# Interface changes in a nanobody designed against a DUF1871 protein

The target was a DUF1871 domain-containing protein from Eubacteriales: MDDRYFRIVDRCLLDWDVMQLFPGAPQDEYEAEAYAIAARLPDCRCESDVQQCLYEVFAAAFGELAPERDACKKTAERIWAEIKA

The starting binder was a 121-residue nanobody (VHH): QVQLVESGGGLVQAGGSLRLSCTASGYGLGFAIFAWYRQAPGKERELVAAIAQRGLTKYADSVKGRFTISRDNTKNTVSLQMDSLKPEDTAVYYCNAMIRPRRGGPRESFWGQGTQVTVSS

Folding the sequences together gives this model.
């Protein structure tokens, strides 16, 4: 597991809080999603790949309630930028 | 364990209104995503509305502008105000809570037993 990728993704998901679970949720609420995304990041070649990864991981976790693919774009850009830094 | 009890269903004439209520008890309710689903005879269960802790809402296209979901976190109650009801809204309505009941585990859905809504023409 790439610990740097996990830390970047987890922070981005917490800042995004797309499902609006905070402040009620514990700080580790998105960790499962962050681990799943981080595990796929080595296979991502562009921002669009990260966007698709976010979309798919949240769809698996939240089903019909998950965000649309377009809603994932801004966070995908942030993740990609932080990974490349 | 999460338990959900629906109430407020009944028979109403087209154009009328009903308010469904769901009282929840158990762990994790402060960060649960609550939803109402419905199932008409011979049809699959479908999402009607959902509400997150901070008030983000999602509605099925067929009910937008007519139905309003709300939650009262102090009473652990989720409500569905249904206005301008149509015969096609006739269904059993189910309250749903989606939470992660164990740290690190999968998210799970918990369901009430349902309340019948019948809209006559």
């Amino acid at each position: 597991m790439d610990d740097r990728y996990f830390r970047i993704v987890d922070r981005c998901l917490l800042d995004w809080d797309v499902m609006q679970l905070f402040p009620g949720a514990p700080q580790d609420e998105y960790e499962a999603e962050a681990y799943a995304i981080a595990a796929r990041l080595p296979d991502c070649r562009c921002e669009s790949d990260v966007q698709q990864c976010l979309y798919e991981v949240f769809a698996a976790a939240f089903g019909e309630l998950a965000p649309e693919r377009d809603a994932c774009k801004k966070t995908a850009e942030r993740i990609w930028a932080e990974i490349k830094a | 364990q999460v338990q959900l009890v629906e109430s407020g269903g009944g028979l109403v004439q087209a154009g009328g209104s009903l308010r469904l209520s769901c009282t929840a008890s158990g762990y994790g309710l402060g960060f649960a995503i609550f939803a109402w689903y419905r199932q008409a005879p011979g049809k699959e269960r479908e999402l009607v509305a959902a509400i997150a802790q901070r008030g983000l809402t999602k509605y099925a296209d067929s009910v937008k502008g007519r139905f309003t979901i709300s939650r009262d976190n102090t009473k652990n109650t989720v409500s569905l105000q249904m206005d301008s009801l149509k015969p096609e809204d006739t269904a059993v309505y189910y309250c749903n809570a989606m939470i992660r009941p164990r740290r690190g585990g999968p998210r799970e859905s918990f369901w009430g037993q349902g309340t019948q809504v019948t809209v006559s023409s």

The site comprised a target loop running from Asp17 to Asp28, an acidic helical stretch from Glu29 to Tyr35, and a largely hydrophobic patch around Phe62 and Leu65. Numbering is sequential along each chain and follows no antibody scheme.

All structures and binding changes were computed from a model's assessment of each interface, and none was measured. Each candidate was made by changing binder residues in the best design so far.

## Charged contacts and the acidic helix

The candidate combining Lys58→Met, Arg100→Asn, Arg103→His and Arg107→Lys was predicted to be a far weaker binder than the starting design, which was retained. Binder Lys58 had hydrogen-bonded to the backbone of target Glu64, and the CDR3 arginines had formed salt bridges with target Asp28, Glu29 and Glu33. The variant could not be placed reliably, so lost charge complementarity was only a plausible explanation.

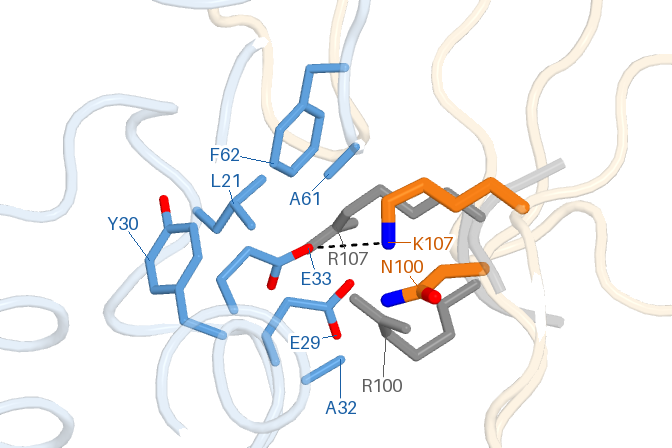
Arg107→Lys and Arg100→Asn near target Glu29, Glu33 and Phe62, with old side chains in gray, new ones in orange and target residues in blue. Here and below, any dashes link polar atoms that lie close in one sampled model; only those that persist from model to model count as bonds in the text.

Arg54→His, in CDR2, was assessed next, and its modelled binding was weaker than that of the starting design. The arginine had paired with target Asp17, lain against Gln20 and Phe22, and hydrogen-bonded to the Phe22 backbone. Histidine, shorter and mostly neutral, probably could not do the same, although no dependable structure emerged. Arg54 stayed.

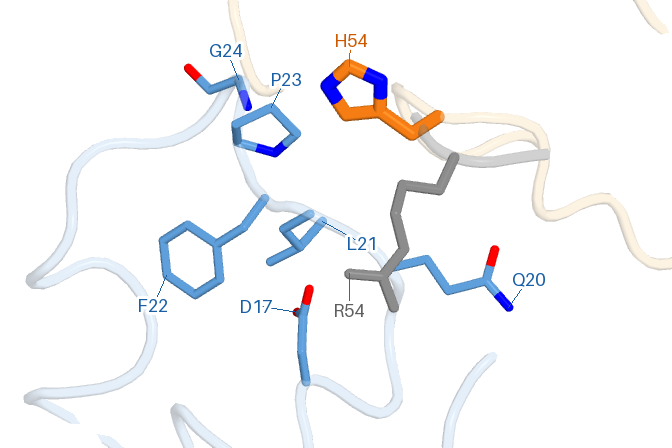
Arg54→His beside target Asp17, Gln20 and Phe22.

For Gly104→Leu, in CDR3, predicted binding was higher, and the change was carried forward. Glycine had made no consistent contact, whereas leucine rested on target Glu31, Ala32 and Tyr35, suggesting that this acidic helix also offered nonpolar surface to cover. Among the shifts nearby, binder Arg103 gained a salt bridge to target Glu31, while binder Arg100 lost its bridge to Glu29.

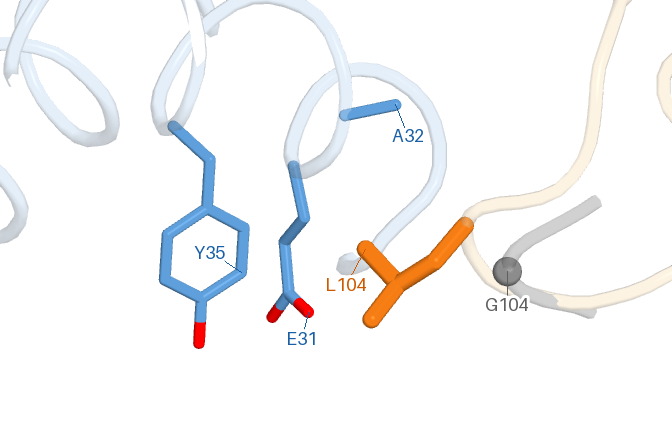
Gly104→Leu beside target Glu31, Ala32 and Tyr35.

## The target loop and its flanks

Phe31→Trp with Gln53→Tyr registered as a possible gain in predicted affinity, and both were adopted. In CDR1, tryptophan preserved the packing against target Gly24, Ala25 and Pro26, and hydrogen-bonded to Glu29 where phenylalanine had only packed. In CDR2, tyrosine kept the backbone bond to target Gln20 and extended the packing from Leu21 through Gly24. The contributions of the two changes could not be separated.

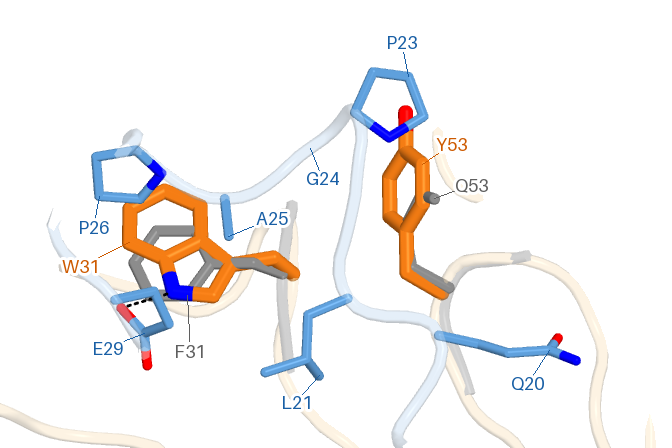
Phe31→Trp and Gln53→Tyr along target Gln20, Pro23, Gly24, Pro26 and Glu29.

Between the best design so far and its Arg107→Met variant, neither was predicted to bind better, so the change was not adopted. Methionine kept contact with target Ala61 and Phe62 but gave up the polar bonds to Glu29 and Glu33. Binder Arg100 recovered its salt bridge to target Glu29, which may have compensated.

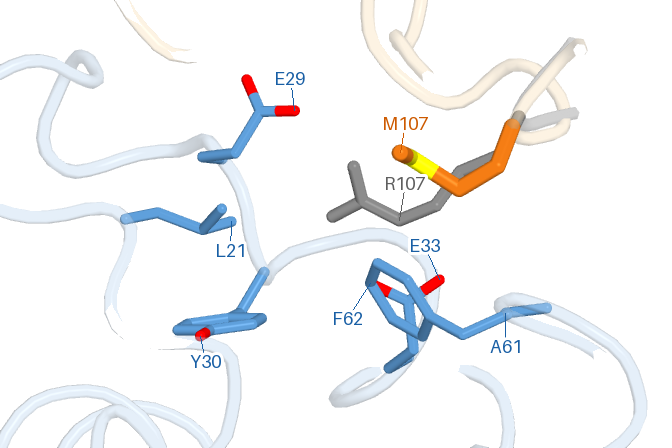
Arg107→Met near target Glu29, Glu33, Ala61 and Phe62.

The Leu56→Arg candidate was no different from the best design so far in computed binding and was set aside. Both CDR2 residues lay against target Gln20 and bonded to it through their backbone. Arginine added a hydrogen bond to the backbone of target Val18, without evident benefit.

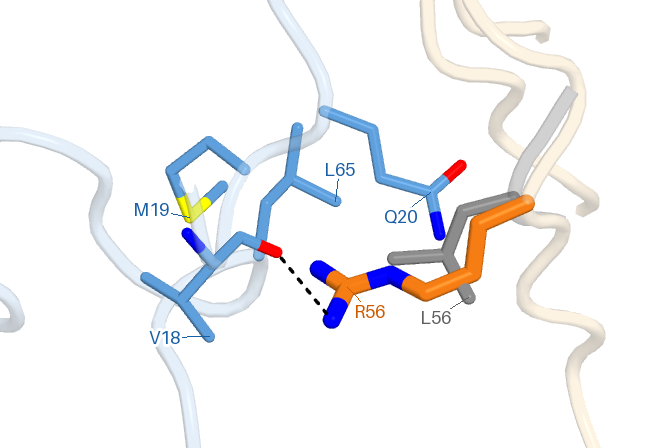
Leu56→Arg beside target Val18, Met19 and Gln20.

When Arg54→Asn was assessed, predicted binding fell below that of the best design so far, and arginine was kept. Asparagine still engaged target Gln20 but lost the Asp17 salt bridge and the bond to the Phe22 backbone. Together with the histidine result, this suggested a need for arginine's reach and charge.

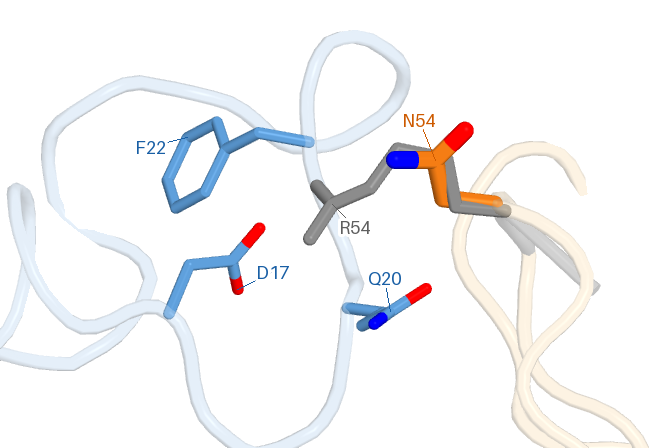
Arg54→Asn beside target Asp17, Gln20 and Phe22.

For Trp31→Thr, Arg54→Thr, Arg100→Tyr and Arg103→Tyr together, expected binding was far lower, and the candidate was discarded. The changes removed the ring lying on the target loop and the charges paired with target Asp17, Asp28, Glu31 and Glu33. The modelled arrangement was too uncertain to reveal new contacts or implicate any one change.

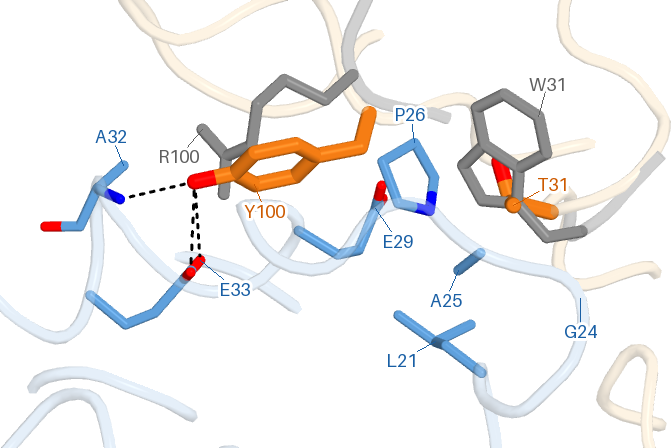
Arg100→Tyr and Trp31→Thr near target Gly24, Pro26, Glu29 and Glu33.

## The hydrophobic patch

Ile33→Thr, in CDR1, signalled a possible large loss of predicted affinity and was rejected. Isoleucine had touched target Met19, Leu21, Phe62 and Leu65, whereas threonine reached only Leu65. The smaller, polar side chain probably left this hydrophobic cluster poorly covered.

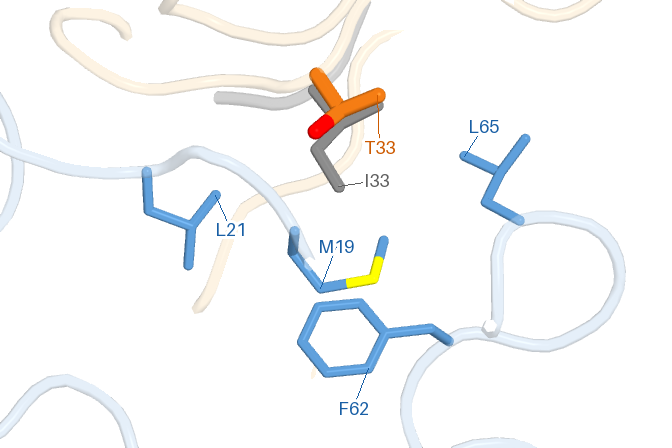
Ile33→Thr among target Met19, Leu21, Phe62 and Leu65.

Of the best design so far and a candidate carrying Ile33→Leu, Tyr53→Gln, Met98→Leu and Arg107→Met, the better predicted binder was the candidate, and all four changes were carried forward. Binder Leu33 met target Met19, Phe62 and Leu65, and binder Leu98, in CDR3, preserved the contact with Phe62. Binder Met107 stayed against target Ala61 and Phe62 without arginine's salt bridges. The restored Gln53 exchanged aromatic packing for hydrogen bonds to the backbone of target Gln20, Leu21 and Gly24, while binder Trp31 gained contact with Leu21 and lost its bond to Glu29. Arg107→Met had been neutral alone, so the gain presumably involved the other changes or their combination.

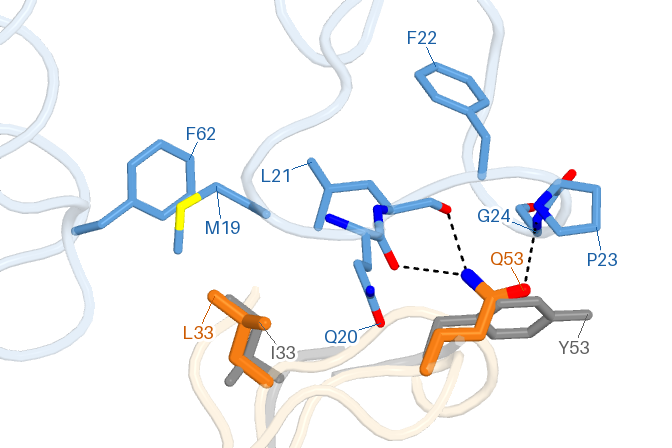
Tyr53→Gln and Ile33→Leu near target Met19, Gln20, Leu21, Gly24 and Phe62.

## CDR1 and the neighbouring loops

The Trp31→Gly variant was predicted to bind about as well as the best design so far, which kept its tryptophan. The ring had covered target Leu21, Gly24, Ala25 and Pro26, while glycine only grazed the loop. Binder Leu33 picked up contact with target Leu21, but the contacts did not fully explain why so large a side chain was dispensable.

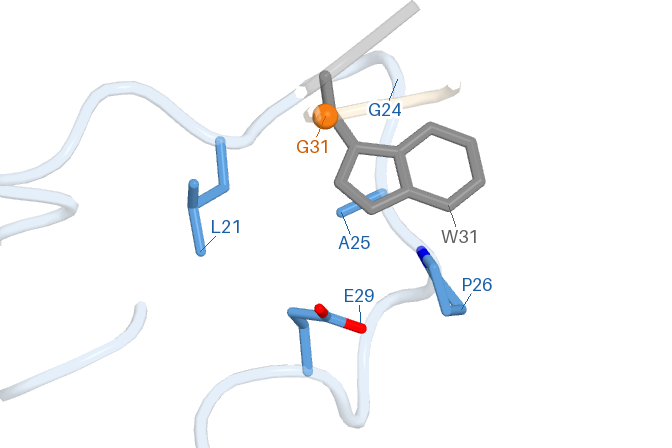
Trp31→Gly beside target Leu21, Gly24, Ala25 and Pro26.

Assessment of Leu29→Val, also in CDR1, gave stronger modelled binding than that of the best design so far, and valine was adopted. Neither residue touched the target consistently, so the contacts offered no explanation. An indirect effect on the shape of CDR1 was one possibility.

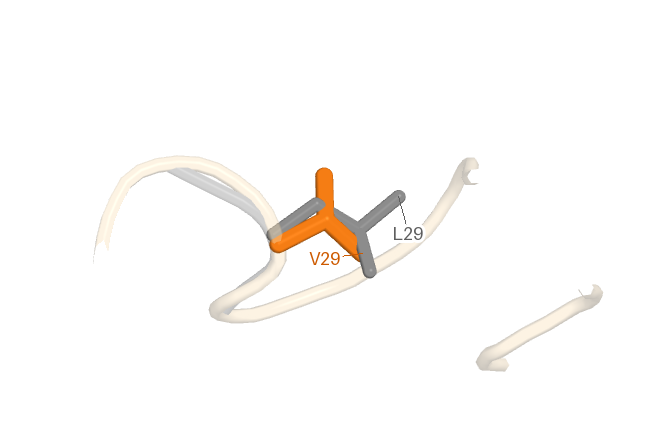
Leu29→Val in the binder, with no target residue close enough to be drawn.

For the combination of Trp31→Leu, Ala52→Leu, Gln53→Phe and Arg100→Asn, computed binding was far lower, and none of the changes was kept. No trustworthy complex was obtained. Possible causes included crowding where binder Ala52 had met target Gln20, loss of glutamine's bonds to the target loop backbone, and loss of the salt bridges to target Glu29 and Glu33.

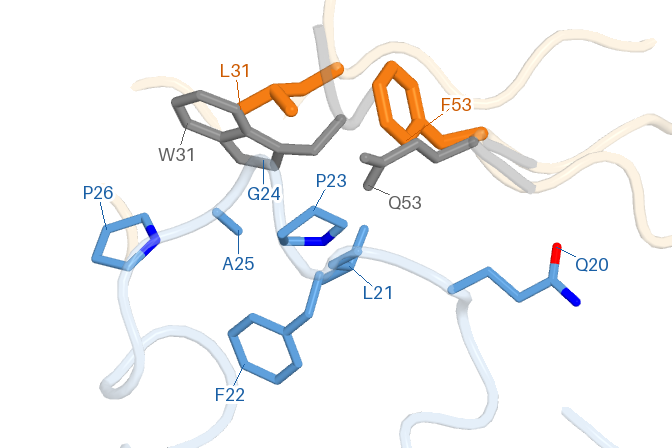
Trp31→Leu and Gln53→Phe along the target loop from Gln20 to Pro26.

## The CDR3 tip and the CDR2 turn

Gly105→Ala, in CDR3, appeared to leave predicted affinity unchanged and was not retained. Glycine had only brushed target Ala32, and alanine made no lasting contact, so its methyl group seemed to add nothing to the interface.

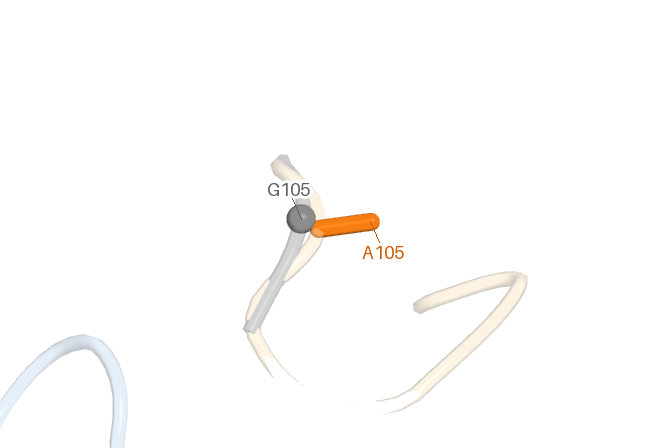
Gly105→Ala in the binder, with no target residue near enough to be shown.

Of the best design so far and its Gln53→Tyr variant, neither was the better binder in the prediction, and glutamine remained. Glutamine had hydrogen-bonded to the backbone of target Gln20, Leu21, Phe22 and Gly24. Tyrosine kept a backbone bond to Gln20 and lay along Leu21 through Gly24. This stretch of the target apparently accepted polar bonding and aromatic packing about equally.

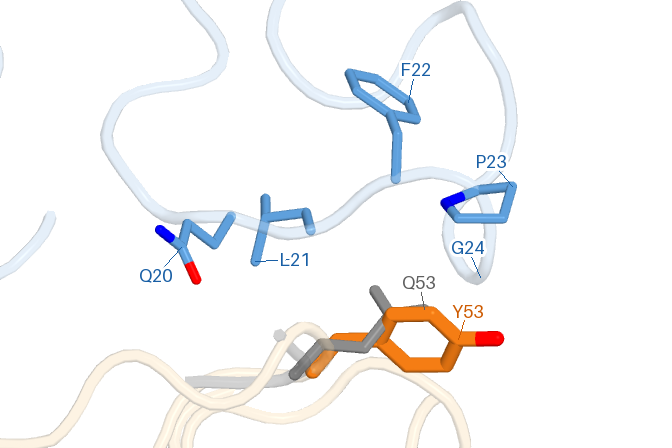
Gln53→Tyr along the target loop from Gln20 to Gly24.

The Leu104→Met candidate matched the best design so far in expected binding, and leucine was retained. Methionine held the contacts with target Glu31 and Ala32 but not Tyr35, suggesting that either nonpolar side chain covered enough of the helix.

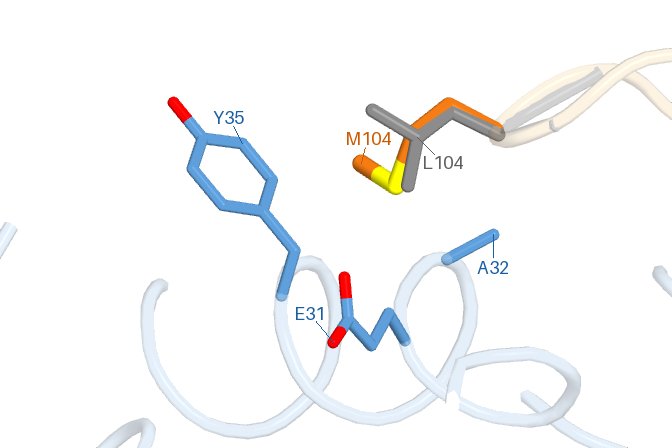
Leu104→Met beside target Glu31, Ala32 and Tyr35.

With Gly55→Tyr, in CDR2, modelled binding was weaker than that of the best design so far, so glycine stayed. Tyrosine preserved the backbone bond to target Gln20 and added packing there, and binder Tyr37 gained a hydrogen bond to target Glu64. These additions did not account for the loss; the turn may have depended on backbone angles that glycine adopts more easily.

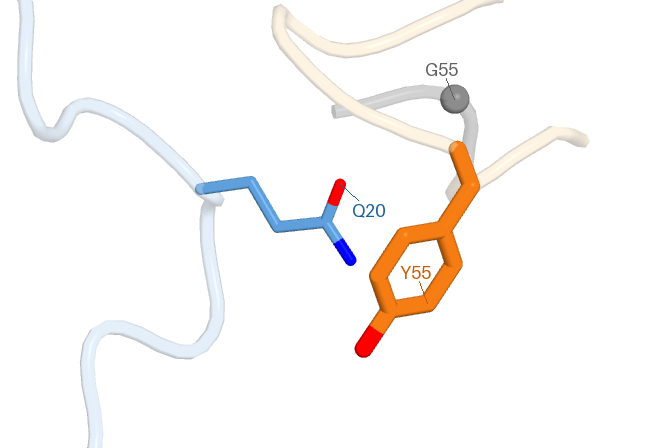
Gly55→Tyr beside target Gln20.

## Where the target loop meets the helix

For Trp31→Tyr, Gln53→Arg, Leu104→Gly and Met107→Arg together, predicted binding was far lower, and the set was rejected. Binder Tyr31 and Arg53 still lay on the target loop, and Arg107 again paired with target Glu29 and Glu33. Glycine, however, gave up the packing on target Glu31, Ala32 and Tyr35, and binder Arg103 lost its bridge to Glu31. Reversing the earlier gain at position 104 probably contributed, although its share was not isolated.

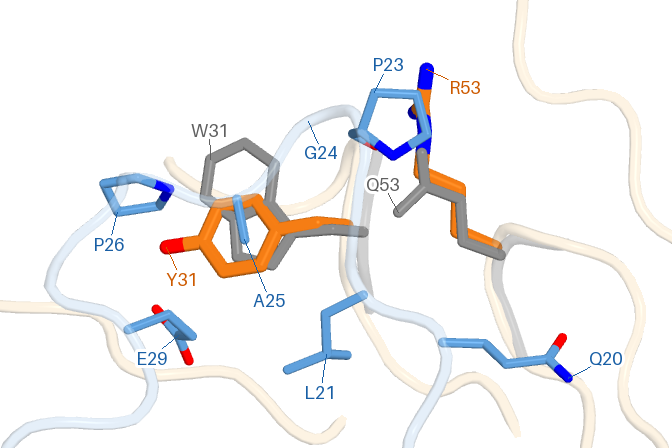
Trp31→Tyr and Gln53→Arg near target Gln20, Pro23, Gly24, Pro26 and Glu29.

Arg100→Asn alone pointed to a possible large drop in predicted affinity, and arginine was kept. Asparagine still touched and hydrogen-bonded to target Glu29 but could not form the salt bridges to Glu29 and Glu33. Binder Trp31, Arg103 and Leu104 also lost their respective interactions with target Leu21, Glu31 and Tyr35. Arg100 therefore seemed to anchor CDR3 on the helix, consistent with the large losses in every combination that had replaced it.

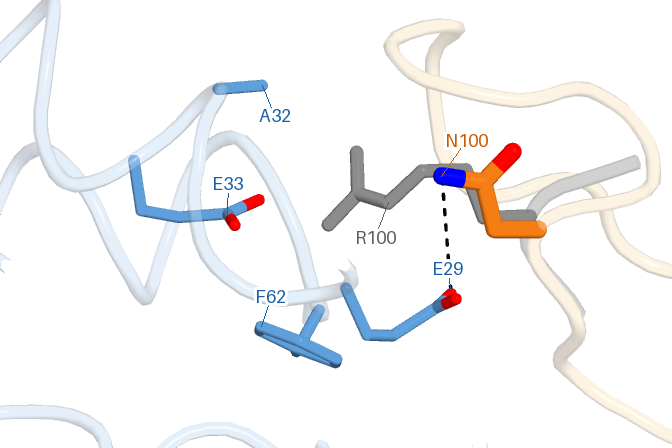
Arg100→Asn near target Glu29, Ala32, Glu33 and Phe62.

## The interface as a whole

The best design overall carried Leu29→Val, Phe31→Trp, Ile33→Leu, Met98→Leu, Gly104→Leu and Arg107→Met. It was predicted to bind far better than the starting design, with a confidently modelled interface.

Its sequence was: QVQLVESGGGLVQAGGSLRLSCTASGYGVGWALFAWYRQAPGKERELVAAIAQRGLTKYADSVKGRFTISRDNTKNTVSLQMDSLKPEDTAVYYCNALIRPRRLGPMESFWGQGTQVTVSS

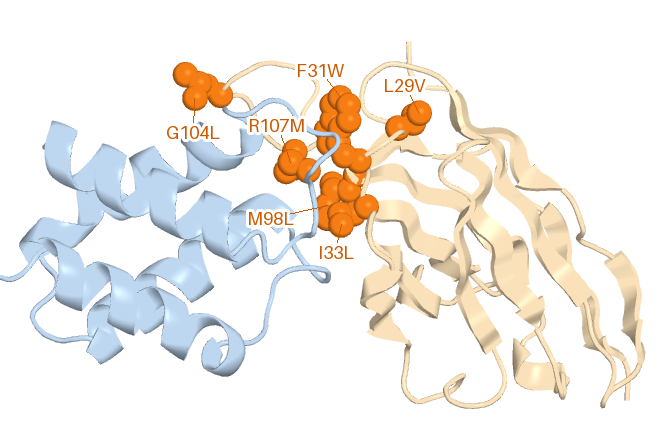
The final complex, with the target in pale blue, the binder in pale orange and side chains that differ from the start as orange spheres.

The predictions favoured long, positively charged side chains opposite the target's acids, above all binder Arg100 facing Glu29 and Glu33, and binder Arg54 facing Asp17. Binder Arg103 paired with target Asp28 and Glu31 but was never changed alone. They also favoured nonpolar cover, with leucine or methionine at binder position 104 on the helix and hydrophobic residues at 33 and 98 around target Phe62. Valine was preferred at binder position 29, for reasons the contacts did not show.

Other binder positions were more permissive: single changes left predicted binding similar with glutamine or tyrosine at 53, leucine or arginine at 56, arginine or methionine at 107, and even glycine at 31. The changes to avoid, on these predictions, were shorter, uncharged replacements for Arg54 or Arg100, a small polar residue at 33, and a bulky residue in place of Gly55.